The target is a Nudix hydrolase domain-containing protein.

Target sequence: MTDTPDFAAYIAGLPRVLAGAAALFRDAEGRVLLVEPNYREGWALPGGTVESDDGETPRQGARRETAEEIGLDRPLGRLLAVDWVHGPDRPPLVAYLYDGGVLTEDDLKAIRLQEEELLSWRLVPREELTAHLLGALGRRVLAALDVLAEGSGTAELENGHRVG

Starting binder sequence: SLDEIARELLRELYEVLRQATKLIKAYKKEGDEDLKRQIEEKFEIVGIIYQLIKATGNKDIARRFYRIMWTFFEGMDAIFDPEN

Structure prediction before any mutation:
């Protein structure tokens, strides 16, 4: 390849969507592990962006983000949900949600928060999730829990609403 | 140093996003067009912070910027959800 600046500019100009990945951890009672960001109200799952420019996949990103945010580095289970999140006043996102598995008491004791970004963590039972996780995120987590309970295939979501 | 500047820029980002969250919440409740303008001004500042972080060359701080904005945009959807 003698000259690729025009091709590189073409690639750089293609439409983009922000990809993120998270992990759904539970305790033995089925309560979901949530984290509390210091820069906005409301709770979130451990997770973040997929660094695809570095060759990272969504599964790899979810694992890296959980290690960085809560200090637990472990293989993730199956993909539970994929959610296309969009609207008139926001950038479009695609969110991948993986099974984090069940955390033991020793795992919970080993949690080390990224304290510059996160205020706290909490185990939240299913019936309280909509009070902690609002909007598409809350619906996504509930759909993922349904996938686990039913043993069904990955949930295909749009704004947290199941379409497949 | 550039690394120290990048870290300070990230701390400025936290504060701007907290301010934006309060404005967005008030705008959802009141619908005031002046609040909408103030929100837009906060995101202009976010854009400036991004460009300054990029200029430092600190890839670790840039990666943290991306994570924070992704989580924030996820929270924006939750803030505007009619169930809130």
């Amino acid at each position: 390849m003698t000259d690729t600046p025009d091709f590189a500019a073409y690639i750089a100009g293609l439409p983009r969507v922000l990809a993120g990945a998270a992990a759904l951890f539970r305790d033995a009672e089925g309560r979901v592990l949530l984290v509390e960001p210091n820069y906005r109200e409301g709770w979130a799952l451990p997770g973040g962006t997929v660094e695809s420019d570095d060759g990272e996949t969504p599964r790899q990103g979810a694992r890296r983000e959980t290690a960085e945010e809560i200090g637990l580095d472990r293989p993730l289970g199956r993909l539970l949900a994929v959610d296309w999140v969009h609207g008139p006043d926001r950038p479009p996102l695609v969110a991948y949600l993986y099974d984090g598995g069940v955390l033991t008491e020793d795992d919970l004791k080993a949690i080390r928060l990224q304290e510059e970004e996160l205020l706290s963590w909490r185990l939240v039972p299913r019936e309280e999730l909509t009070a902690h996780l609002l909007g598409a995120l809350g619906r996504r987590v509930l759909a993922a829990l349904d996938v686990l309970a039913e043993g069904s295939g990955t949930a295909e979501l749009e704004n947290g609403h199941r379409v497949g | 140093s550039l690394d120290e500047i990048a870290r300070e820029l990230l701390r400025e980002l936290y504060e701007v996003l907290r301010q934006a969250t309060k404005l967005i919440k008030a705008y959802k409740k009141e619908g005031d067009e002046d609040l909408k303008r103030q929100i837009e001004e906060k995101f202009e500042i976010v854009g400036i912070i991004y460009q300054l972080i990029k200029a430092t060359g600190n890839k670790d701080i840039a990666r943290r910027f991306y994570r924070i904005m992704w989580t924030f945009f996820e929270g924006m959807d939750a803030i505007f959800d009619p169930e809130n």

All structures and binding effects described here are computed predictions, not experimental findings.

## Round 1: Thr71 to Ile

Is the binder worse after mutating Thr71 to Ile, in helix 3?

Result: No, it is predicted to bind better. Both residues touch target Tyr39 and make a backbone hydrogen bond to Arg40, but the larger, nonpolar isoleucine also reaches target Pro37 and Ala44, which may help here. This variant becomes the parent sequence, the best design so far, on which the next mutation is made.

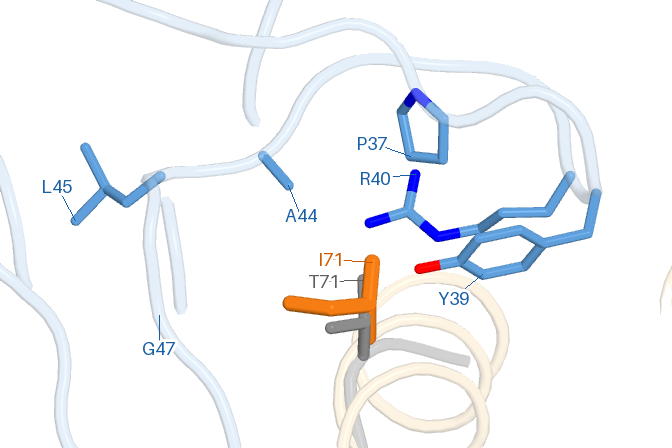
Thr71 to Ile near target Pro37, Tyr39, Arg40 and Ala44, with the old side chain gray, the new one orange and target residues blue. The close-ups each come from a single predicted structure, whose polar contacts are dashed; the discussion ignores those that don't recur across predictions.

## Round 2: Tyr66 to Arg

What would you expect from mutating the binder's Tyr66 to Arg, in helix 3?

Result: Expect stronger binding, probably. Tyrosine rests against target Thr49. Arginine keeps that contact and adds a salt bridge to target Glu51, so pairing opposite charges is a likely source of the gain. Arg66 joins the parent sequence.

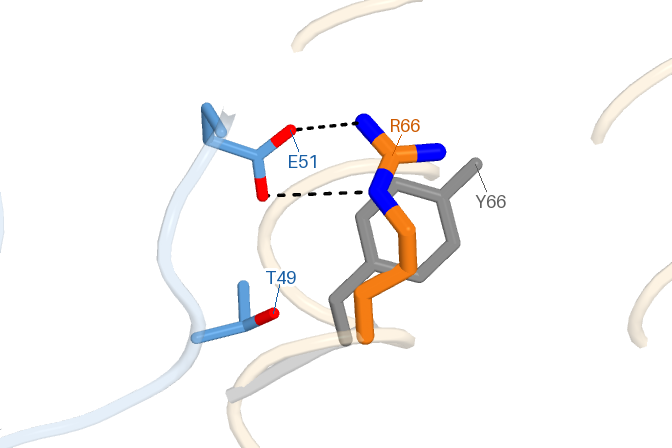
Tyr66 to Arg beside target Thr49 and Glu51.

## Round 3: Arg66 to Thr

How does mutating Arg66 to Thr affect the binder?

Result: It is predicted to underperform the parent sequence. Threonine still touches target Thr49 and adds a backbone hydrogen bond to it, but the salt bridge with target Glu51 gives way to a hydrogen bond. A neutral hydroxyl seems a poorer partner for that acid, and Arg66 stays.

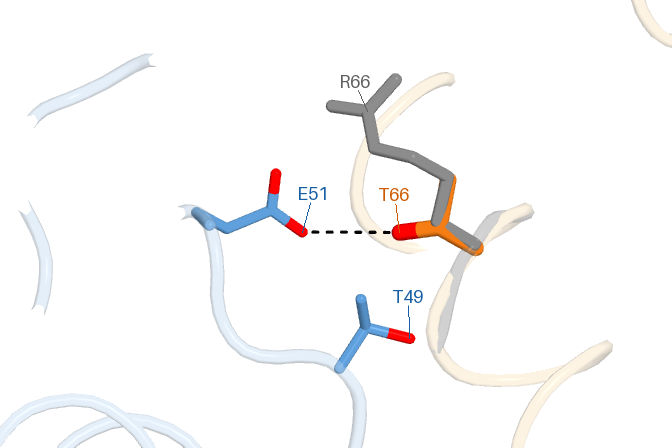
Arg66 to Thr beside target Thr49 and Glu51.

## Round 4: Arg67 to Phe

Does the binder gain or lose affinity when Arg67, in helix 3, becomes Phe?

Result: It loses predicted affinity. Arginine forms salt bridges with target Glu65, Glu68, Glu69 and Glu117. Phenylalanine lies against Glu69 and Glu117 but cannot balance their charge, which probably explains the loss. The binder also shifts on the target, and its Arg18 loses hold of target Asn38 and Tyr39. Arg67 is retained.

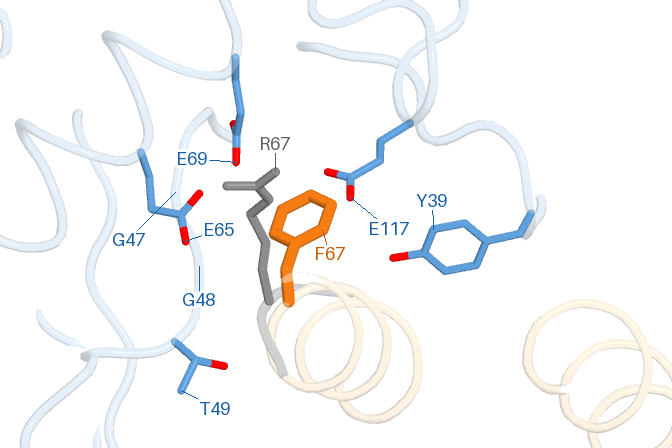
Arg67 to Phe among target Glu65, Glu69 and Glu117.

## Round 5: Arg63 to Tyr

If I mutate the binder's Arg63 to Tyr, in helix 3, does binding go down?

Result: No, predicted binding holds steady. Arginine pairs with target Glu68 but sits near the like charge of target Arg64. Tyrosine gives up the salt bridge, removes that repulsion and hydrogen bonds to target Asp54. These effects may cancel, and the parent sequence keeps Arg63.

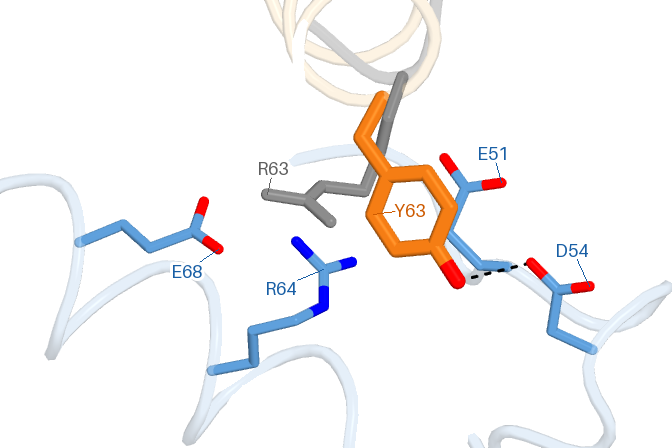
Arg63 to Tyr near target Glu51, Asp54, Arg64 and Glu68.

## Round 6: Asp77 to Thr

Is the binder worse than the parent sequence after mutating Asp77 to Thr, late in helix 3?

Result: No, it is predicted to bind about the same. Aspartate makes a salt bridge with target Arg139 and a hydrogen bond to the backbone of Ala136, whereas threonine only grazes the target. The contacts do not explain why losing these bonds costs so little. Asp77 stays.

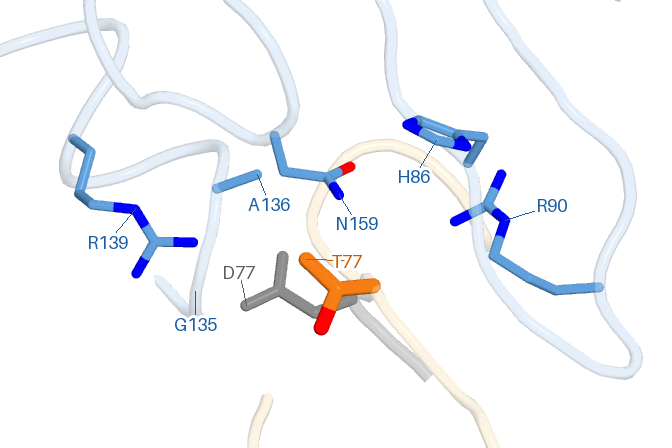
Asp77 to Thr near target Arg90, Ala136 and Arg139.

## Round 7: Phe72 to Glu

What should happen if the binder's Phe72, in helix 3, is mutated to Glu?

Result: Expect weaker binding. Both side chains lie against target Tyr39 and Arg40, and glutamate even gains a salt bridge with Arg40. That apparently cannot replace a broad aromatic surface, and neighboring binder Ile71 also loses its backbone hydrogen bond to target Arg40. The mutation is dropped.

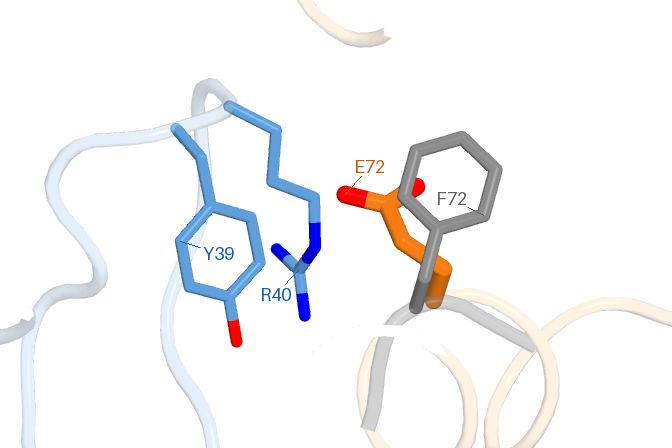
Phe72 to Glu beside target Tyr39 and Arg40.

## Round 8: Arg66 to Pro

How does a binder carrying Arg66 to Pro compare with the parent sequence?

Result: It is predicted to do far worse. Proline still touches target Thr49 but has no charge to pair with Glu51. It also lacks the backbone amide hydrogen that a helix relies on, so strain in helix 3 may be why it costs more than threonine does. Arg66 remains.

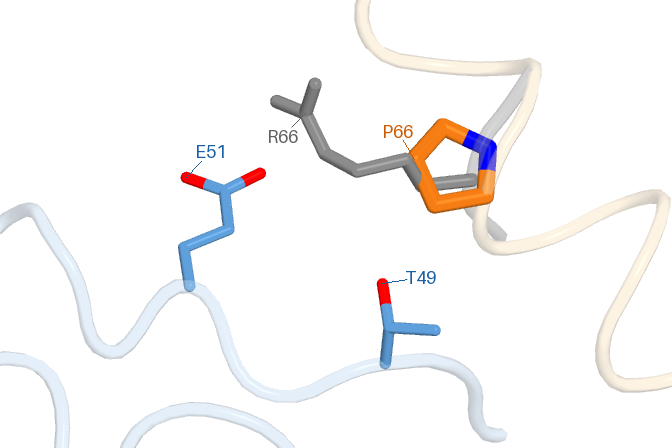
Arg66 to Pro beside target Thr49 and Glu51.

## Round 9: Thr21 to Ser

Is affinity gained or lost with Thr21 to Ser, in the binder's helix 1?

Result: Neither; predicted affinity is about the same. Threonine leans on target Glu41, while serine touches target Arg40 instead. Both are small and carry a hydroxyl, so this looks like an even trade. The parent sequence is unchanged.

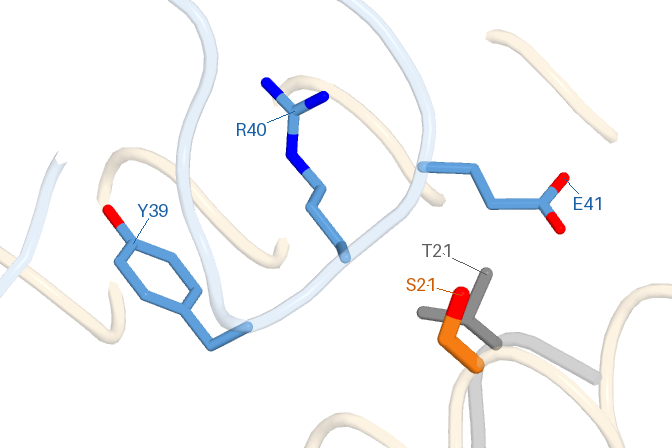
Thr21 to Ser near target Tyr39, Arg40 and Glu41.

## Round 10: Tyr14 to His

So if I introduce Tyr14 to His in the binder's helix 1, does binding drop?

Result: No, it is computed to hold steady. Tyrosine only brushes the target. Histidine hydrogen bonds to target Asn38 and meets Tyr39 and Glu117, yet brings no clear benefit, for reasons the contacts do not reveal. It is not carried forward.

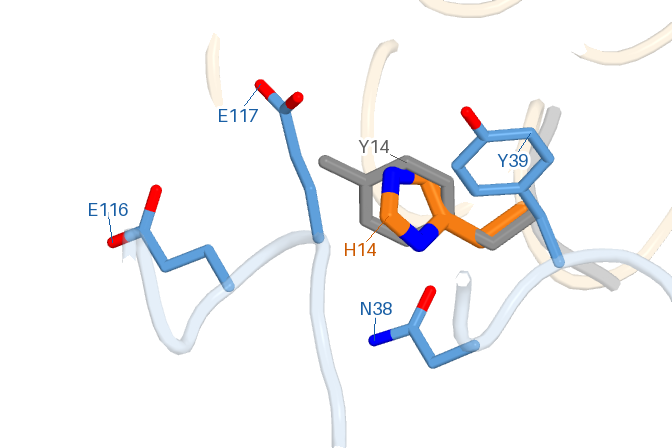
Tyr14 to His near target Asn38, Tyr39 and Glu117.

## Round 11: Tyr14 to Ile

Does mutating Tyr14 to Ile make the binder worse than the parent sequence?

Result: No, modelled binding improves. Isoleucine settles against target Tyr39, which tyrosine only skims. Since histidine also reaches that ring without a gain, a compact nonpolar side chain may be what matters. Contacts also change elsewhere, with binder Ile71 meeting target Ala44. Ile14 enters the parent sequence.

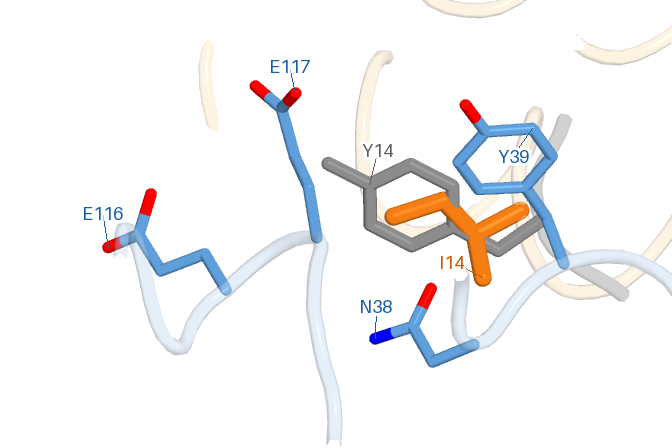
Tyr14 to Ile near target Asn38, Tyr39, Glu116 and Glu117.

## Round 12: Ile71 to Thr

What would you expect from returning the binder's Ile71 to Thr?

Result: Expect roughly unchanged binding. Threonine lets go of target Pro37 and Ala44 but keeps the Tyr39 contact and the backbone hydrogen bond to Arg40. New contacts, binder Phe73 with target Leu93 and binder Phe80 with target Pro88, may compensate. Isoleucine's earlier advantage seems to depend on the surrounding sequence, but Ile71 stays.

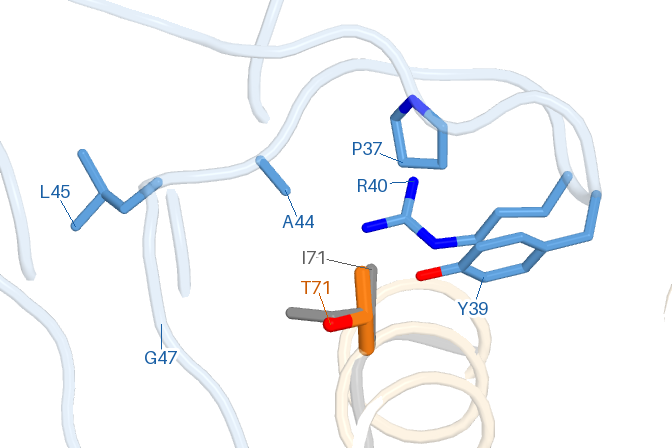
Ile71 to Thr near target Pro37, Tyr39, Arg40 and Ala44.

## Round 13: Phe72 to Trp

How does the binder fare with Phe72 mutated to Trp?

Result: It is predicted to match the parent sequence. Tryptophan covers target Tyr39 and Arg40 as phenylalanine does. Set beside the glutamate result, this suggests that the site suits an aromatic ring but gains nothing from a larger one. Phe72 is kept.

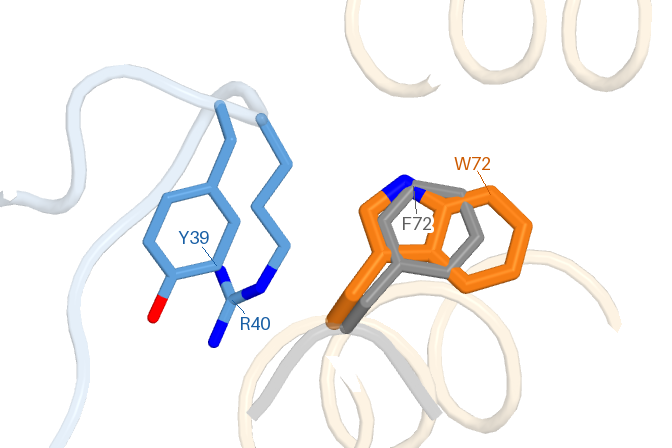
Phe72 to Trp beside target Tyr39 and Arg40.

## Round 14: Trp70 to Tyr

Does Trp70 to Tyr, in the binder's helix 3, raise or lower affinity?

Result: Neither; computed affinity is essentially unchanged. Tryptophan spreads over a largely nonpolar patch of target Leu18, Ala19, Gly20, Gly48, Leu93 and Ala95. Tyrosine keeps the glycines and Leu93 and adds target Thr49, so a smaller ring appears sufficient. The parent sequence retains Trp70.

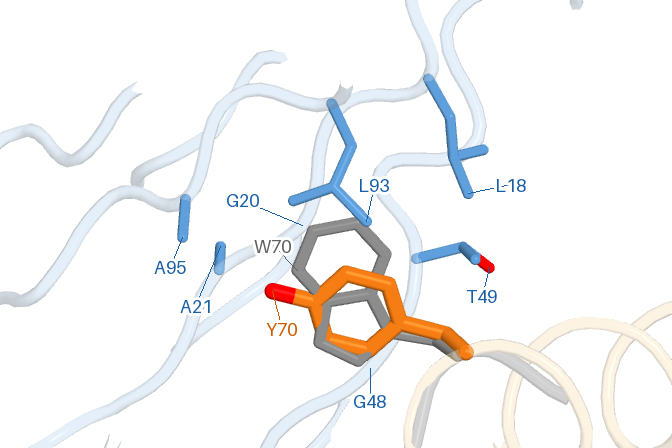
Trp70 to Tyr near target Gly20, Gly48, Thr49 and Leu93.

## Round 15: Ile71 to Leu

If I mutate the binder's Ile71 to Leu, does binding fall?

Result: No, it stays level in the prediction. Leucine, equally nonpolar but differently branched, loses target Pro37 and Ala44 while preserving the Tyr39 contact and the backbone hydrogen bond to Arg40. The lost contacts again seem dispensable in this parent sequence, which keeps Ile71.

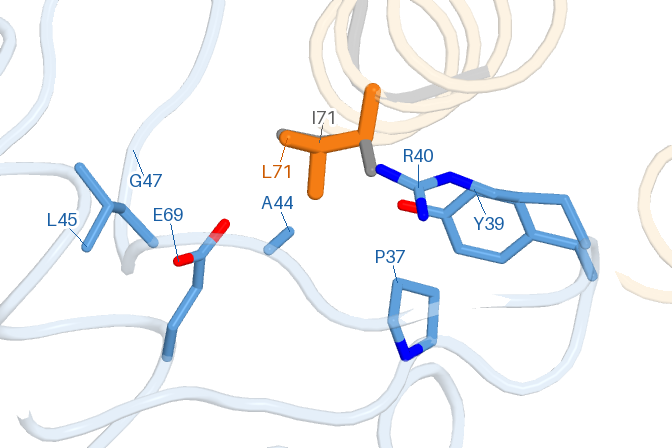
Ile71 to Leu near target Pro37, Tyr39, Arg40 and Ala44.

## Round 16: Leu17 to Arg

Is the binder worse after mutating Leu17 to Arg, in helix 1?

Result: Yes, it is predicted to bind far worse. Leucine rests on target Tyr39. Arginine does too, and hydrogen bonds to its backbone, but brings a positive charge close to target Arg40. Repulsion and disturbed packing are plausible causes, since binder Phe72 also loses contact with target Tyr39. Leu17 stays.

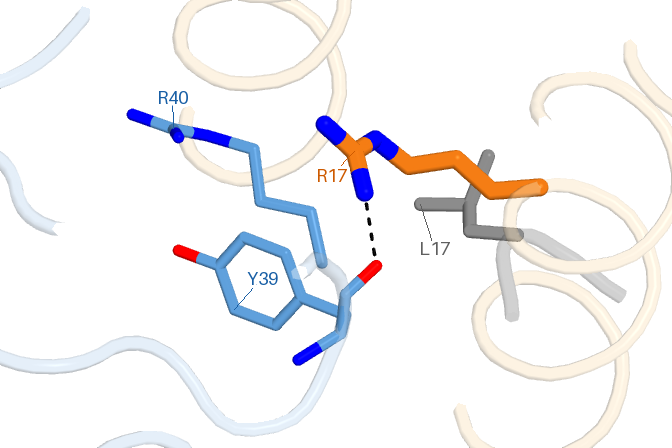
Leu17 to Arg beside target Tyr39 and Arg40.

## Round 17: Thr21 to Asp

What is the likely effect of mutating the binder's Thr21 to Asp?

Result: Expect stronger binding. In this parent sequence, threonine hardly reaches the target. Aspartate lies against target Arg40 and hydrogen bonds to the backbone of Glu41. That bond, which serine does not make, and the nearby positive charge may outweigh repulsion from the Glu41 side chain. Asp21 is carried forward.

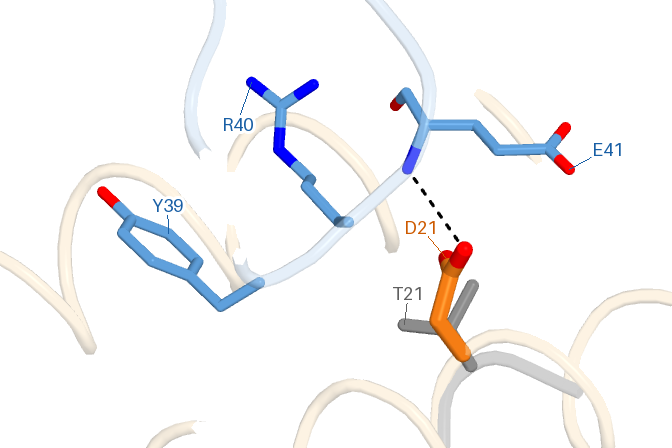
Thr21 to Asp near target Tyr39, Arg40 and Glu41.

## Round 18: Ile71 to Thr

With Asp21 in place, how does Ile71 to Thr affect the binder?

Result: It is predicted to perform much like the parent sequence. Threonine gives up target Pro37 but retains the Tyr39 contact and the backbone hydrogen bond to Arg40, which again appear to be enough. Ile71 is kept.

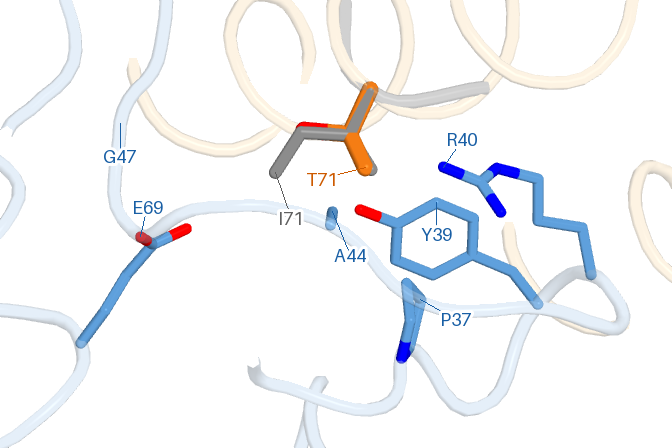
Ile71 to Thr near target Pro37, Tyr39 and Arg40.

## What the predictions favor

The best design combines Tyr14 to Ile, Thr21 to Asp, Tyr66 to Arg and Thr71 to Ile. It is predicted to bind far better than the starting binder, and its interface is modelled with confidence.

Final binder sequence: SLDEIARELLRELIEVLRQADKLIKAYKKEGDEDLKRQIEEKFEIVGIIYQLIKATGNKDIARRFRRIMWIFFEGMDAIFDPEN

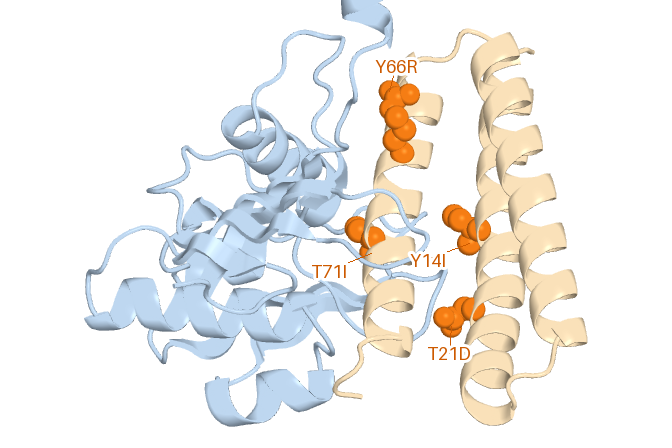
The whole final complex, with the target pale blue, the binder pale orange and side chains that differ from the start as orange spheres.

Along helix 3, the predictions favor positive charge facing the target's acids: binder Arg66 for target Glu51, and binder Arg67 for target Glu65, Glu68, Glu69 and Glu117. Binder Arg64 also pairs with target Glu116 and Glu117, though no mutation tests it. At binder position 70, either Trp or Tyr suits the patch around target Gly20 and Leu93.

Around the target's Tyr39 and Arg40 loop, the favored binder has nonpolar Ile14 and Leu17, a hydrogen-bonding Asp21 and an aromatic residue at 72. Position 71 accepts Ile, Leu or Thr in the later designs, while 63 tolerates Tyr and 77 tolerates Thr.

The predictions argue against removing the binder's charge at 66 or 67 or placing glutamate at 72, and most strongly against proline at 66 or arginine at 17.